# A nanobody against a helical face of a staphylococcal XRE regulator

A phenylalanine marks the site studied here, a largely helical face of an XRE family transcriptional regulator from Staphylococcus, where leucines and isoleucines lie among polar and charged side chains. The binder was a nanobody (VHH), numbered sequentially along its chain rather than by an antibody scheme.

Target sequence: MEYRNLENLKETLLEHAQELLKGLRNSEYTVQEISESSGIHQQQIYAYKDNRRNINNARFETLIKFENAYIYINNKQN

Starting nanobody: EVQLVESGGGLVQAGGSLGLSCSASGLKVPLFAMGWYRQAPGKQREFVARILSSGYTEYADTVKGRFTISRDNAKNTVYLQMNSLKPEDTAVYYCSSIDTDGNEYWGQGTLVTVSS

All structures and changes in binding described here were predicted, and none was measured.

In the starting model, the nanobody's Phe32, Ala33, Arg50 and Ile98 gathered around target Leu9. Its framework residues Tyr37 and Trp106 covered target Tyr3 and Asn5, while CDR2 reached target Thr12, His16, Glu67 and Ile71. Each round mutated the working design, meaning the best so far, and was compared with it. Mutations always refer to the nanobody.

## 1. Y56F and I98Y

Tyr56 in CDR2 lay against target Thr12, His16 and Ile71 and hydrogen-bonded to the histidine, while Ile98 in CDR3 contacted target Asn5, Leu6, Leu9 and Phe60. The double mutant ranked far lower and was discarded. No reliable complex was predicted. Either the hydroxyl removed at 56 or the bulk added at 98 could have been responsible.

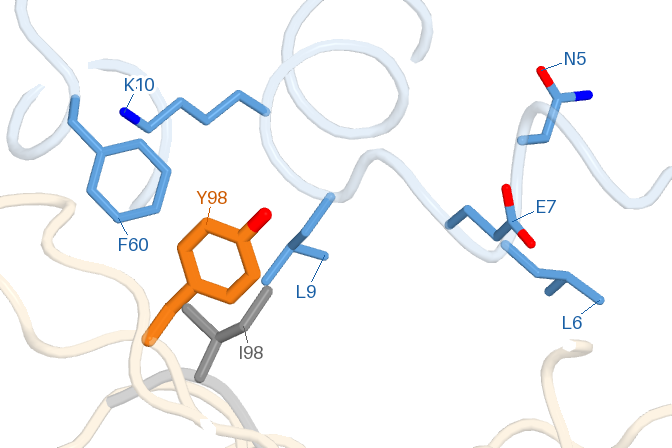
I98Y near target Leu6, Leu9 and Phe60, with the old side chain gray, the new one orange and target residues blue. Only one of the repeated predictions is pictured each time, with dashes for its possible hydrogen bonds; the text goes by what most predictions agree on, which may be fewer bonds.

## 2. L52H

Leu52 in CDR2 rested against target Glu67. The histidine variant was inferior by the score and was not kept. The pose shifted, and His52 only grazed target Leu9, Glu67 and Ile71. Binder Thr100 gained contact with target Ile64, but Ala33 and Ser54 lost their packing and Tyr56 its hydrogen bond. In this background, the ring apparently failed to settle against the target.

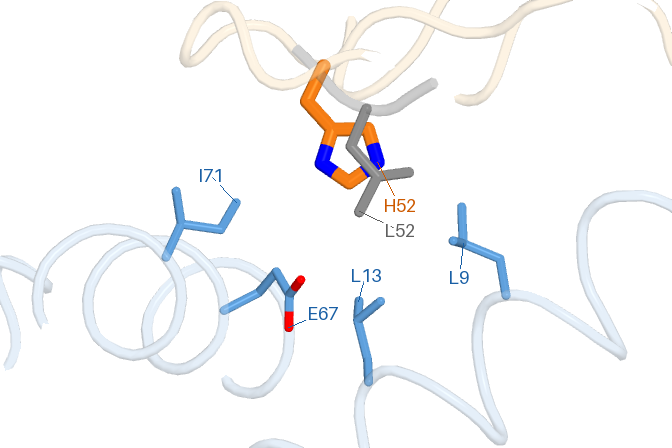
L52H with target Leu9, Leu13, Glu67 and Ile71.

## 3. R50Y and D99G

Arg50 in CDR2 lay against target Leu9, and Asp99 in CDR3 brushed target Phe60. The predicted effect was negative, so the starting design stayed. In a shifted pose, Tyr50 and binder Phe47 met target Asn5, while Gly99 made no lasting contact. Binder Ala33 left target Leu9, and both Tyr37 and Tyr56 lost interactions. Poorer coverage of Leu9 may explain the decline, although the glycine could also have loosened CDR3.

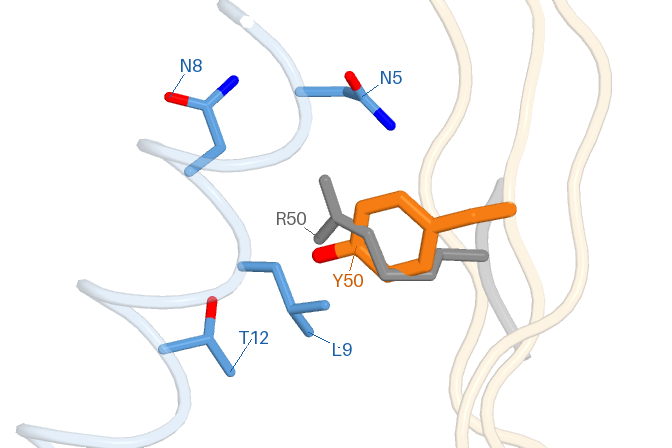
R50Y with target Asn5, Asn8, Leu9 and Thr12.

## 4. S97Y and G102N

Both positions lie in CDR3, where Ser97 lightly touched target Asn5 and Gly102 skimmed target Leu6 and Phe60. The variant ranked far worse and was dropped. Its placement on the target was uncertain. Both mutations enlarged small residues, which may have crowded the loop.

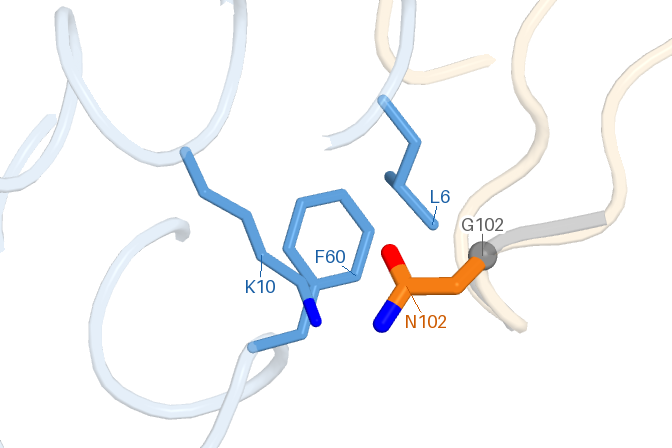
G102N laid onto the earlier design's pose, with target Leu6, Lys10 and Phe60.

## 5. G102L

Leucine alone replaced the glycine lying near target Leu6 and Phe60. This was predicted to weaken binding and was not retained. Leu102 reached target Phe60, but binder Ile98 lost its own contact with that ring, suggesting that the new hydrophobic contact merely displaced an existing one.

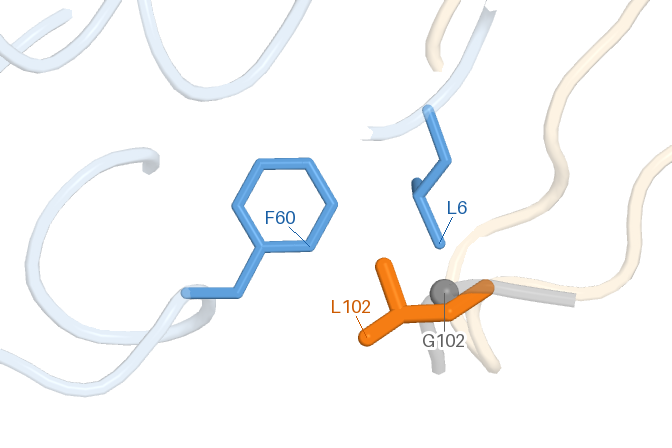
G102L with target Leu6 and Phe60.

## 6. I98F

Ile98 spanned target Asn5, Leu6, Leu9 and Phe60. With phenylalanine there, the design ranked lower, and isoleucine stayed. Phe98 kept the asparagine and leucines but missed Phe60. Binder Arg50 and Ser96 gained hydrogen bonds to target Asn5, while Ala33, Glu104 and Trp106 each lost packing. The rigid ring probably fitted this central position less well than the compact, branched isoleucine.

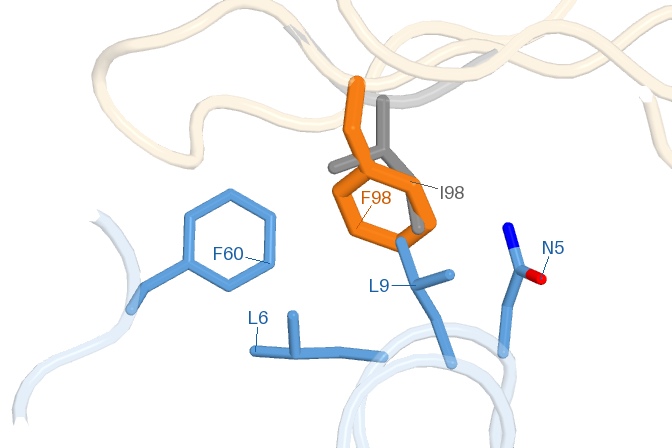
I98F with target Asn5, Leu6, Leu9 and Phe60.

## 7. F32S

Phe32 in CDR1 covered target Leu9, Leu13 and Ile64. Serine proved far inferior by the score and was rejected. The prediction gave no dependable binding arrangement. A small polar side chain presumably offered too little to this hydrophobic patch.

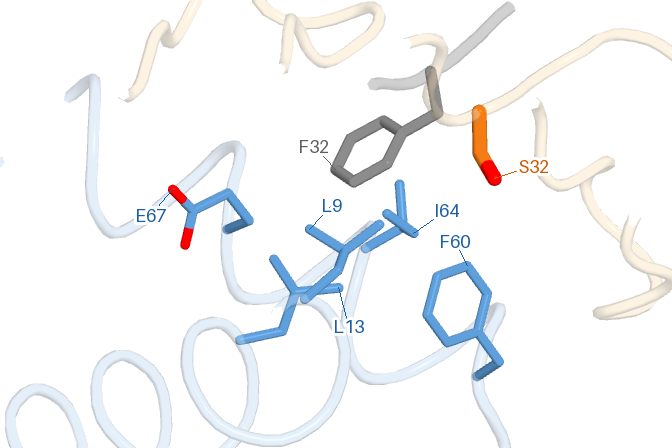
F32S with target Leu9, Leu13, Phe60, Ile64 and Glu67.

## 8. F32L and G102R

These mutations replaced the ring over target Leu9, Leu13 and Ile64 and the glycine beside target Leu6 and Phe60. The predicted effect was strongly negative, and neither was carried forward. No credible complex emerged. Arginine would have brought positive charge near target Lys10, but its effect could not be separated from that of the leucine.

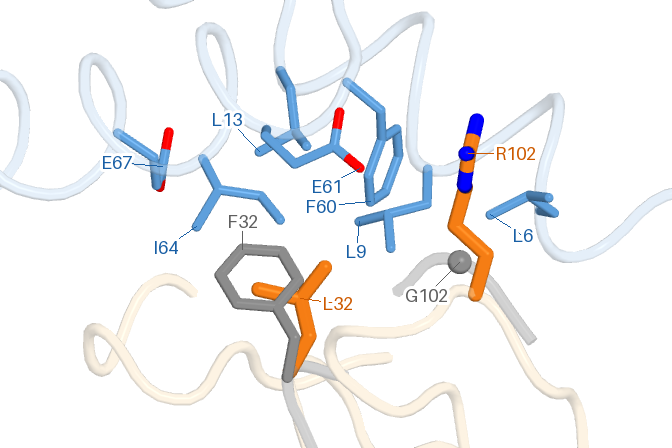
F32L and G102R with target Leu6, Leu9, Leu13, Phe60 and Ile64.

## 9. T100I and D101K

In CDR3, Thr100 made glancing contact with target Phe60, Glu61 and Ile64, and Asp101 with Phe60. The pair ranked higher and entered the working design. Contacts at both positions remained light, with Lys101 now also approaching target Glu61. Elsewhere, binder Arg50 and Ser96 gained hydrogen bonds to target Asn5. Isoleucine may suit the nonpolar neighbors, and lysine the nearby glutamate, but neither mutation was tested alone.

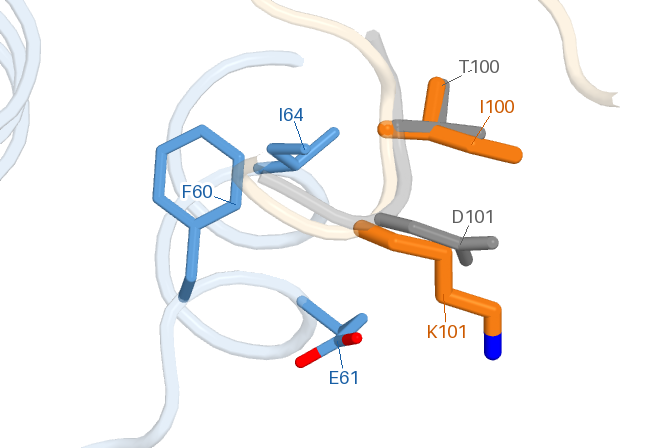
T100I and D101K with target Phe60, Glu61 and Ile64.

## 10. F32Y, Y56S and S96R

Phe32 covered target Leu9, Leu13 and Ile64, Tyr56 leaned on target His16 and Ile71, and Ser96 hydrogen-bonded to target Asn5. The triple mutant ranked far below the working design, which was retained. It could not be placed with confidence. Three contact regions had changed at once, so no single cause could be identified.

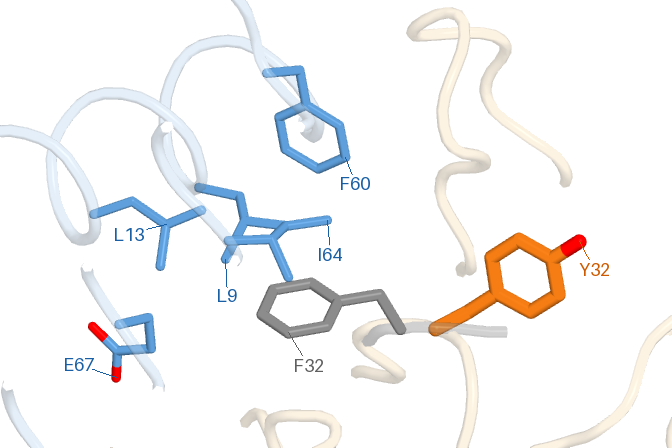
F32Y laid onto the earlier design's pose, with target Leu9, Leu13 and Ile64.

## 11. R50Q, E58F and E104N

Arg50 hydrogen-bonded to target Asn5 and contacted Leu9, while Glu58 in CDR2 grazed target Thr12. Glu104 in CDR3 lay against target Asn5 and hydrogen-bonded to the backbone of Leu6. The combination was predicted to weaken binding greatly and was set aside. The modelled complex was unreliable, perhaps because the shorter side chains at 50 and 104 could not sustain the polar network around target Asn5.

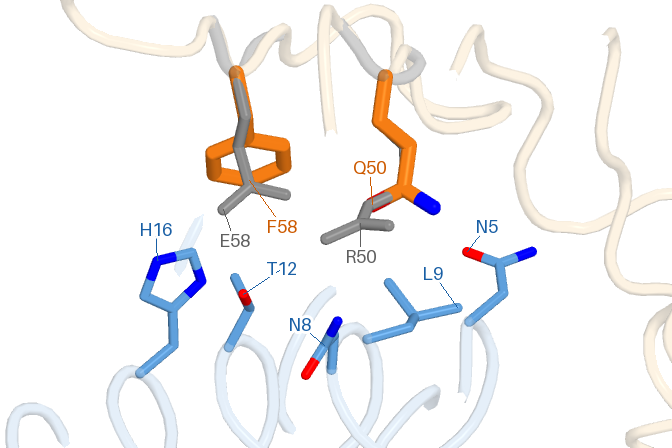
R50Q and E58F laid onto the earlier design's pose, with target Asn5, Leu9, Thr12 and His16.

## 12. G102E

Gly102 still made only faint contact with target Leu6 and Phe60. The glutamate variant ranked about level with the working design and did not replace it. Glu102 formed a salt bridge with target Lys10 and lay against Phe60. Binder Leu52 gained target Leu9, whereas Tyr37 lost target Tyr3. That loss, or the cost of stripping water from the charges, may have offset the new pairing.

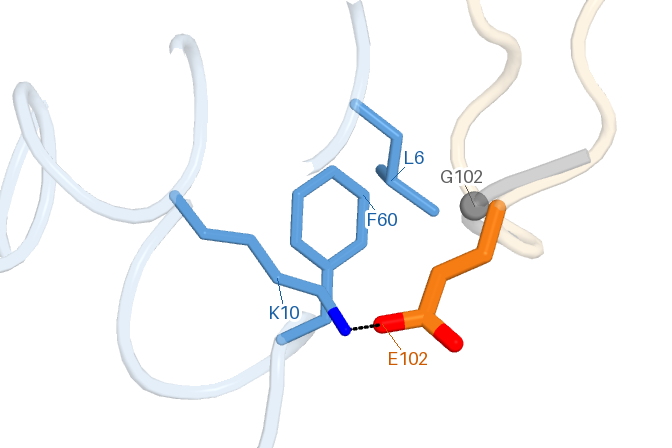
G102E with target Leu6, Lys10 and Phe60.

## 13. L52I, S54V and I100V

Leu52 contacted target Glu67, Ser54 brushed target Ile71, and Ile100 lightly met target Phe60, Glu61 and Ile64. The variant was far inferior by the score and was abandoned. No trustworthy pose was obtained. Two new β-branched residues may have strained CDR2, though the shortening at 100 could also have contributed.

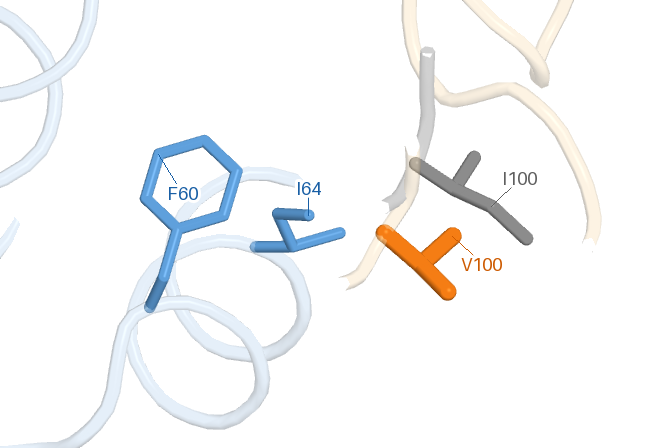
I100V with target Phe60 and Ile64.

## 14. S96L and D99V

Ser96 hydrogen-bonded to target Asn5, and Asp99 had marginal contact with target Phe60. Together the mutations ranked far worse, and both were dropped. The binding geometry was left uncertain. Leucine cannot supply the serine's side-chain hydrogen bond, and either mutation might have altered the shape of CDR3.

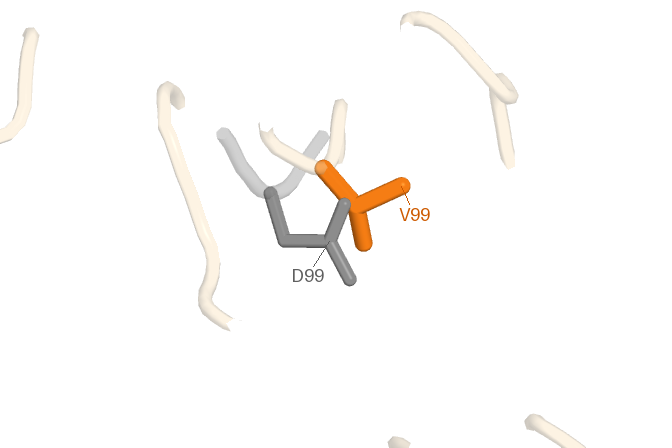
D99V, with no target residue close enough to be drawn.

## 15. G102I

Isoleucine took the place of the glycine skimming target Leu6 and Phe60. Its predicted effect was large and negative, so glycine remained. Ile102 contacted both residues, but binder Ile98 lost target Phe60, Ser96 lost its hydrogen bond to target Asn5, and Glu104 lost its bond to the target Leu6 backbone. Like leucine, it seemed to compete with Ile98, and its β-branch may have further disturbed the loop.

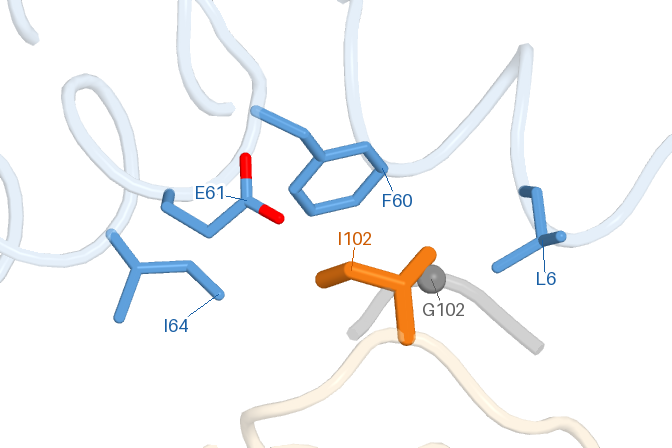
G102I with target Leu6, Phe60, Glu61 and Ile64.

## 16. E58K, I98V and I100T

Glu58 grazed target Thr12, Ile98 contacted target Asn5, Leu6, Leu9 and Phe60, and Ile100 skimmed target Phe60, Glu61 and Ile64. The variant ranked lower and was not adopted. Lys58 hydrogen-bonded to target Thr12, and Thr100 kept the same light contacts. Val98, however, reached only target Leu9 and Phe60, and binder Ser96 lost its hydrogen bond. Valine may have underfilled the position, although the three effects were not separated.

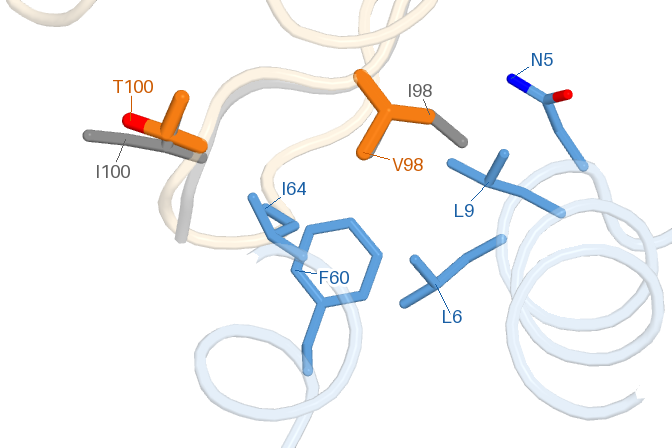
I98V and I100T with target Asn5, Leu6, Leu9, Phe60 and Ile64.

## 17. L31I, L52H and G102E

Leu31 in CDR1 had no persistent target contact, Leu52 rested against target Glu67, and Gly102 lay loosely beside target Leu6 and Phe60. This combination was superior by the score and became the working design.

Ile31 also stayed clear of the target. His52 contacted target Leu9 and hydrogen-bonded to Glu67, while Glu102 lay against target Leu6, Lys10 and Phe60 and formed a salt bridge with the lysine. Binder Tyr56 regained target Thr12, although Ser96 and Glu104 each lost a hydrogen bond. L52H alone had ranked lower in the starting background, and G102E alone had been neutral, so the gain probably depended on context and could not be assigned to one mutation.

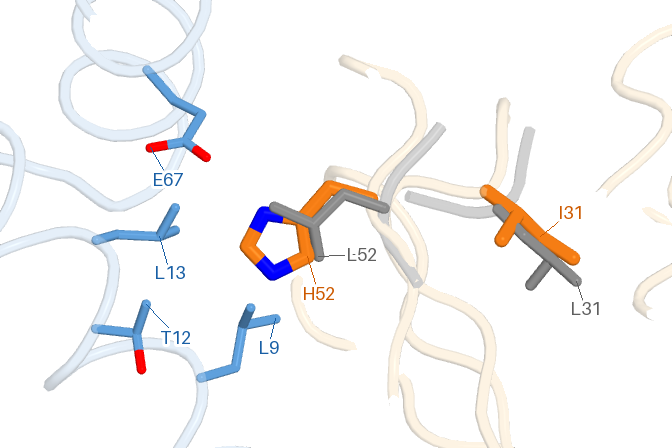
L52H and L31I with target Leu9, Thr12, Leu13 and Glu67.

## 18. F32V

Phe32 continued to cover target Leu9, Leu13 and Ile64. Valine was predicted to strengthen binding and was kept. Val32 contacted target Phe60 and Ile64 instead. Binder His52 gained target Thr12, and Ser54 packed against and hydrogen-bonded to target Glu67, while Glu104 lost its interactions with target Asn5. The smaller side chain may have let CDR2 settle closer while preserving nonpolar contact that serine could not offer. Serine and leucine had been tried in an earlier background, however, and leucine only alongside G102R.

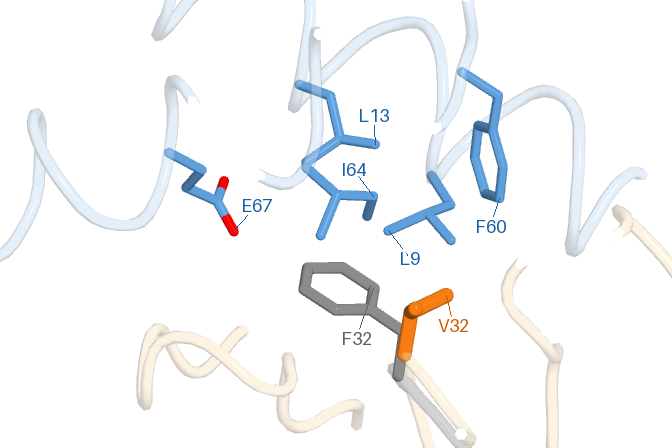
F32V with target Leu9, Leu13, Phe60, Ile64 and Glu67.

## The resulting design and the preferences of the site

The best design overall carried L31I, F32V, L52H, T100I, D101K and G102E. It ranked far higher than the starting nanobody, and its interface was predicted with confidence.

Final nanobody: EVQLVESGGGLVQAGGSLGLSCSASGLKVPIVAMGWYRQAPGKQREFVARIHSSGYTEYADTVKGRFTISRDNAKNTVYLQMNSLKPEDTAVYYCSSIDIKENEYWGQGTLVTVSS

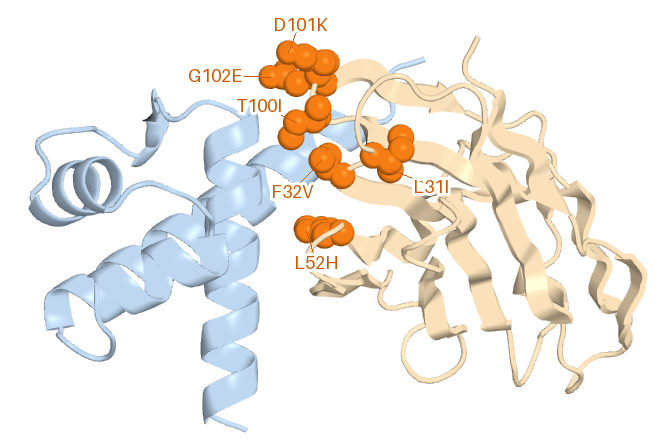
The final complex, with the target pale blue, the nanobody pale orange and side chains that differ from the start as orange spheres.

The predictions favored compact nonpolar side chains over the target's hydrophobic center. Binder Ile98 covered target Leu6 and Leu9, Ala33 met Leu9, Val32 met Phe60 and Ile64, and Ile100 adjoined Glu61 and Ile64. Aromatic residues held the edges throughout the retained designs, with binder Tyr37 and Trp106 at target Tyr3 and Asn5, and Tyr56 at target His16 and Ile71.

Around this center, the favored design supplied matched polar partners. Binder Tyr37 and Arg50 hydrogen-bonded to target Asn5, His52 and Ser54 did so to target Glu67, and Glu102 paired with target Lys10. The histidine and glutamate were favored only as part of a combination.

The predictions argued against an aromatic ring at binder position 98, serine at 32, and leucine or isoleucine at 102. Variants that replaced Arg50, Tyr56 or Ser96 also ranked lower, though always with other mutations present. Overall, the models favored side chains that met the target without displacing their neighbors from it.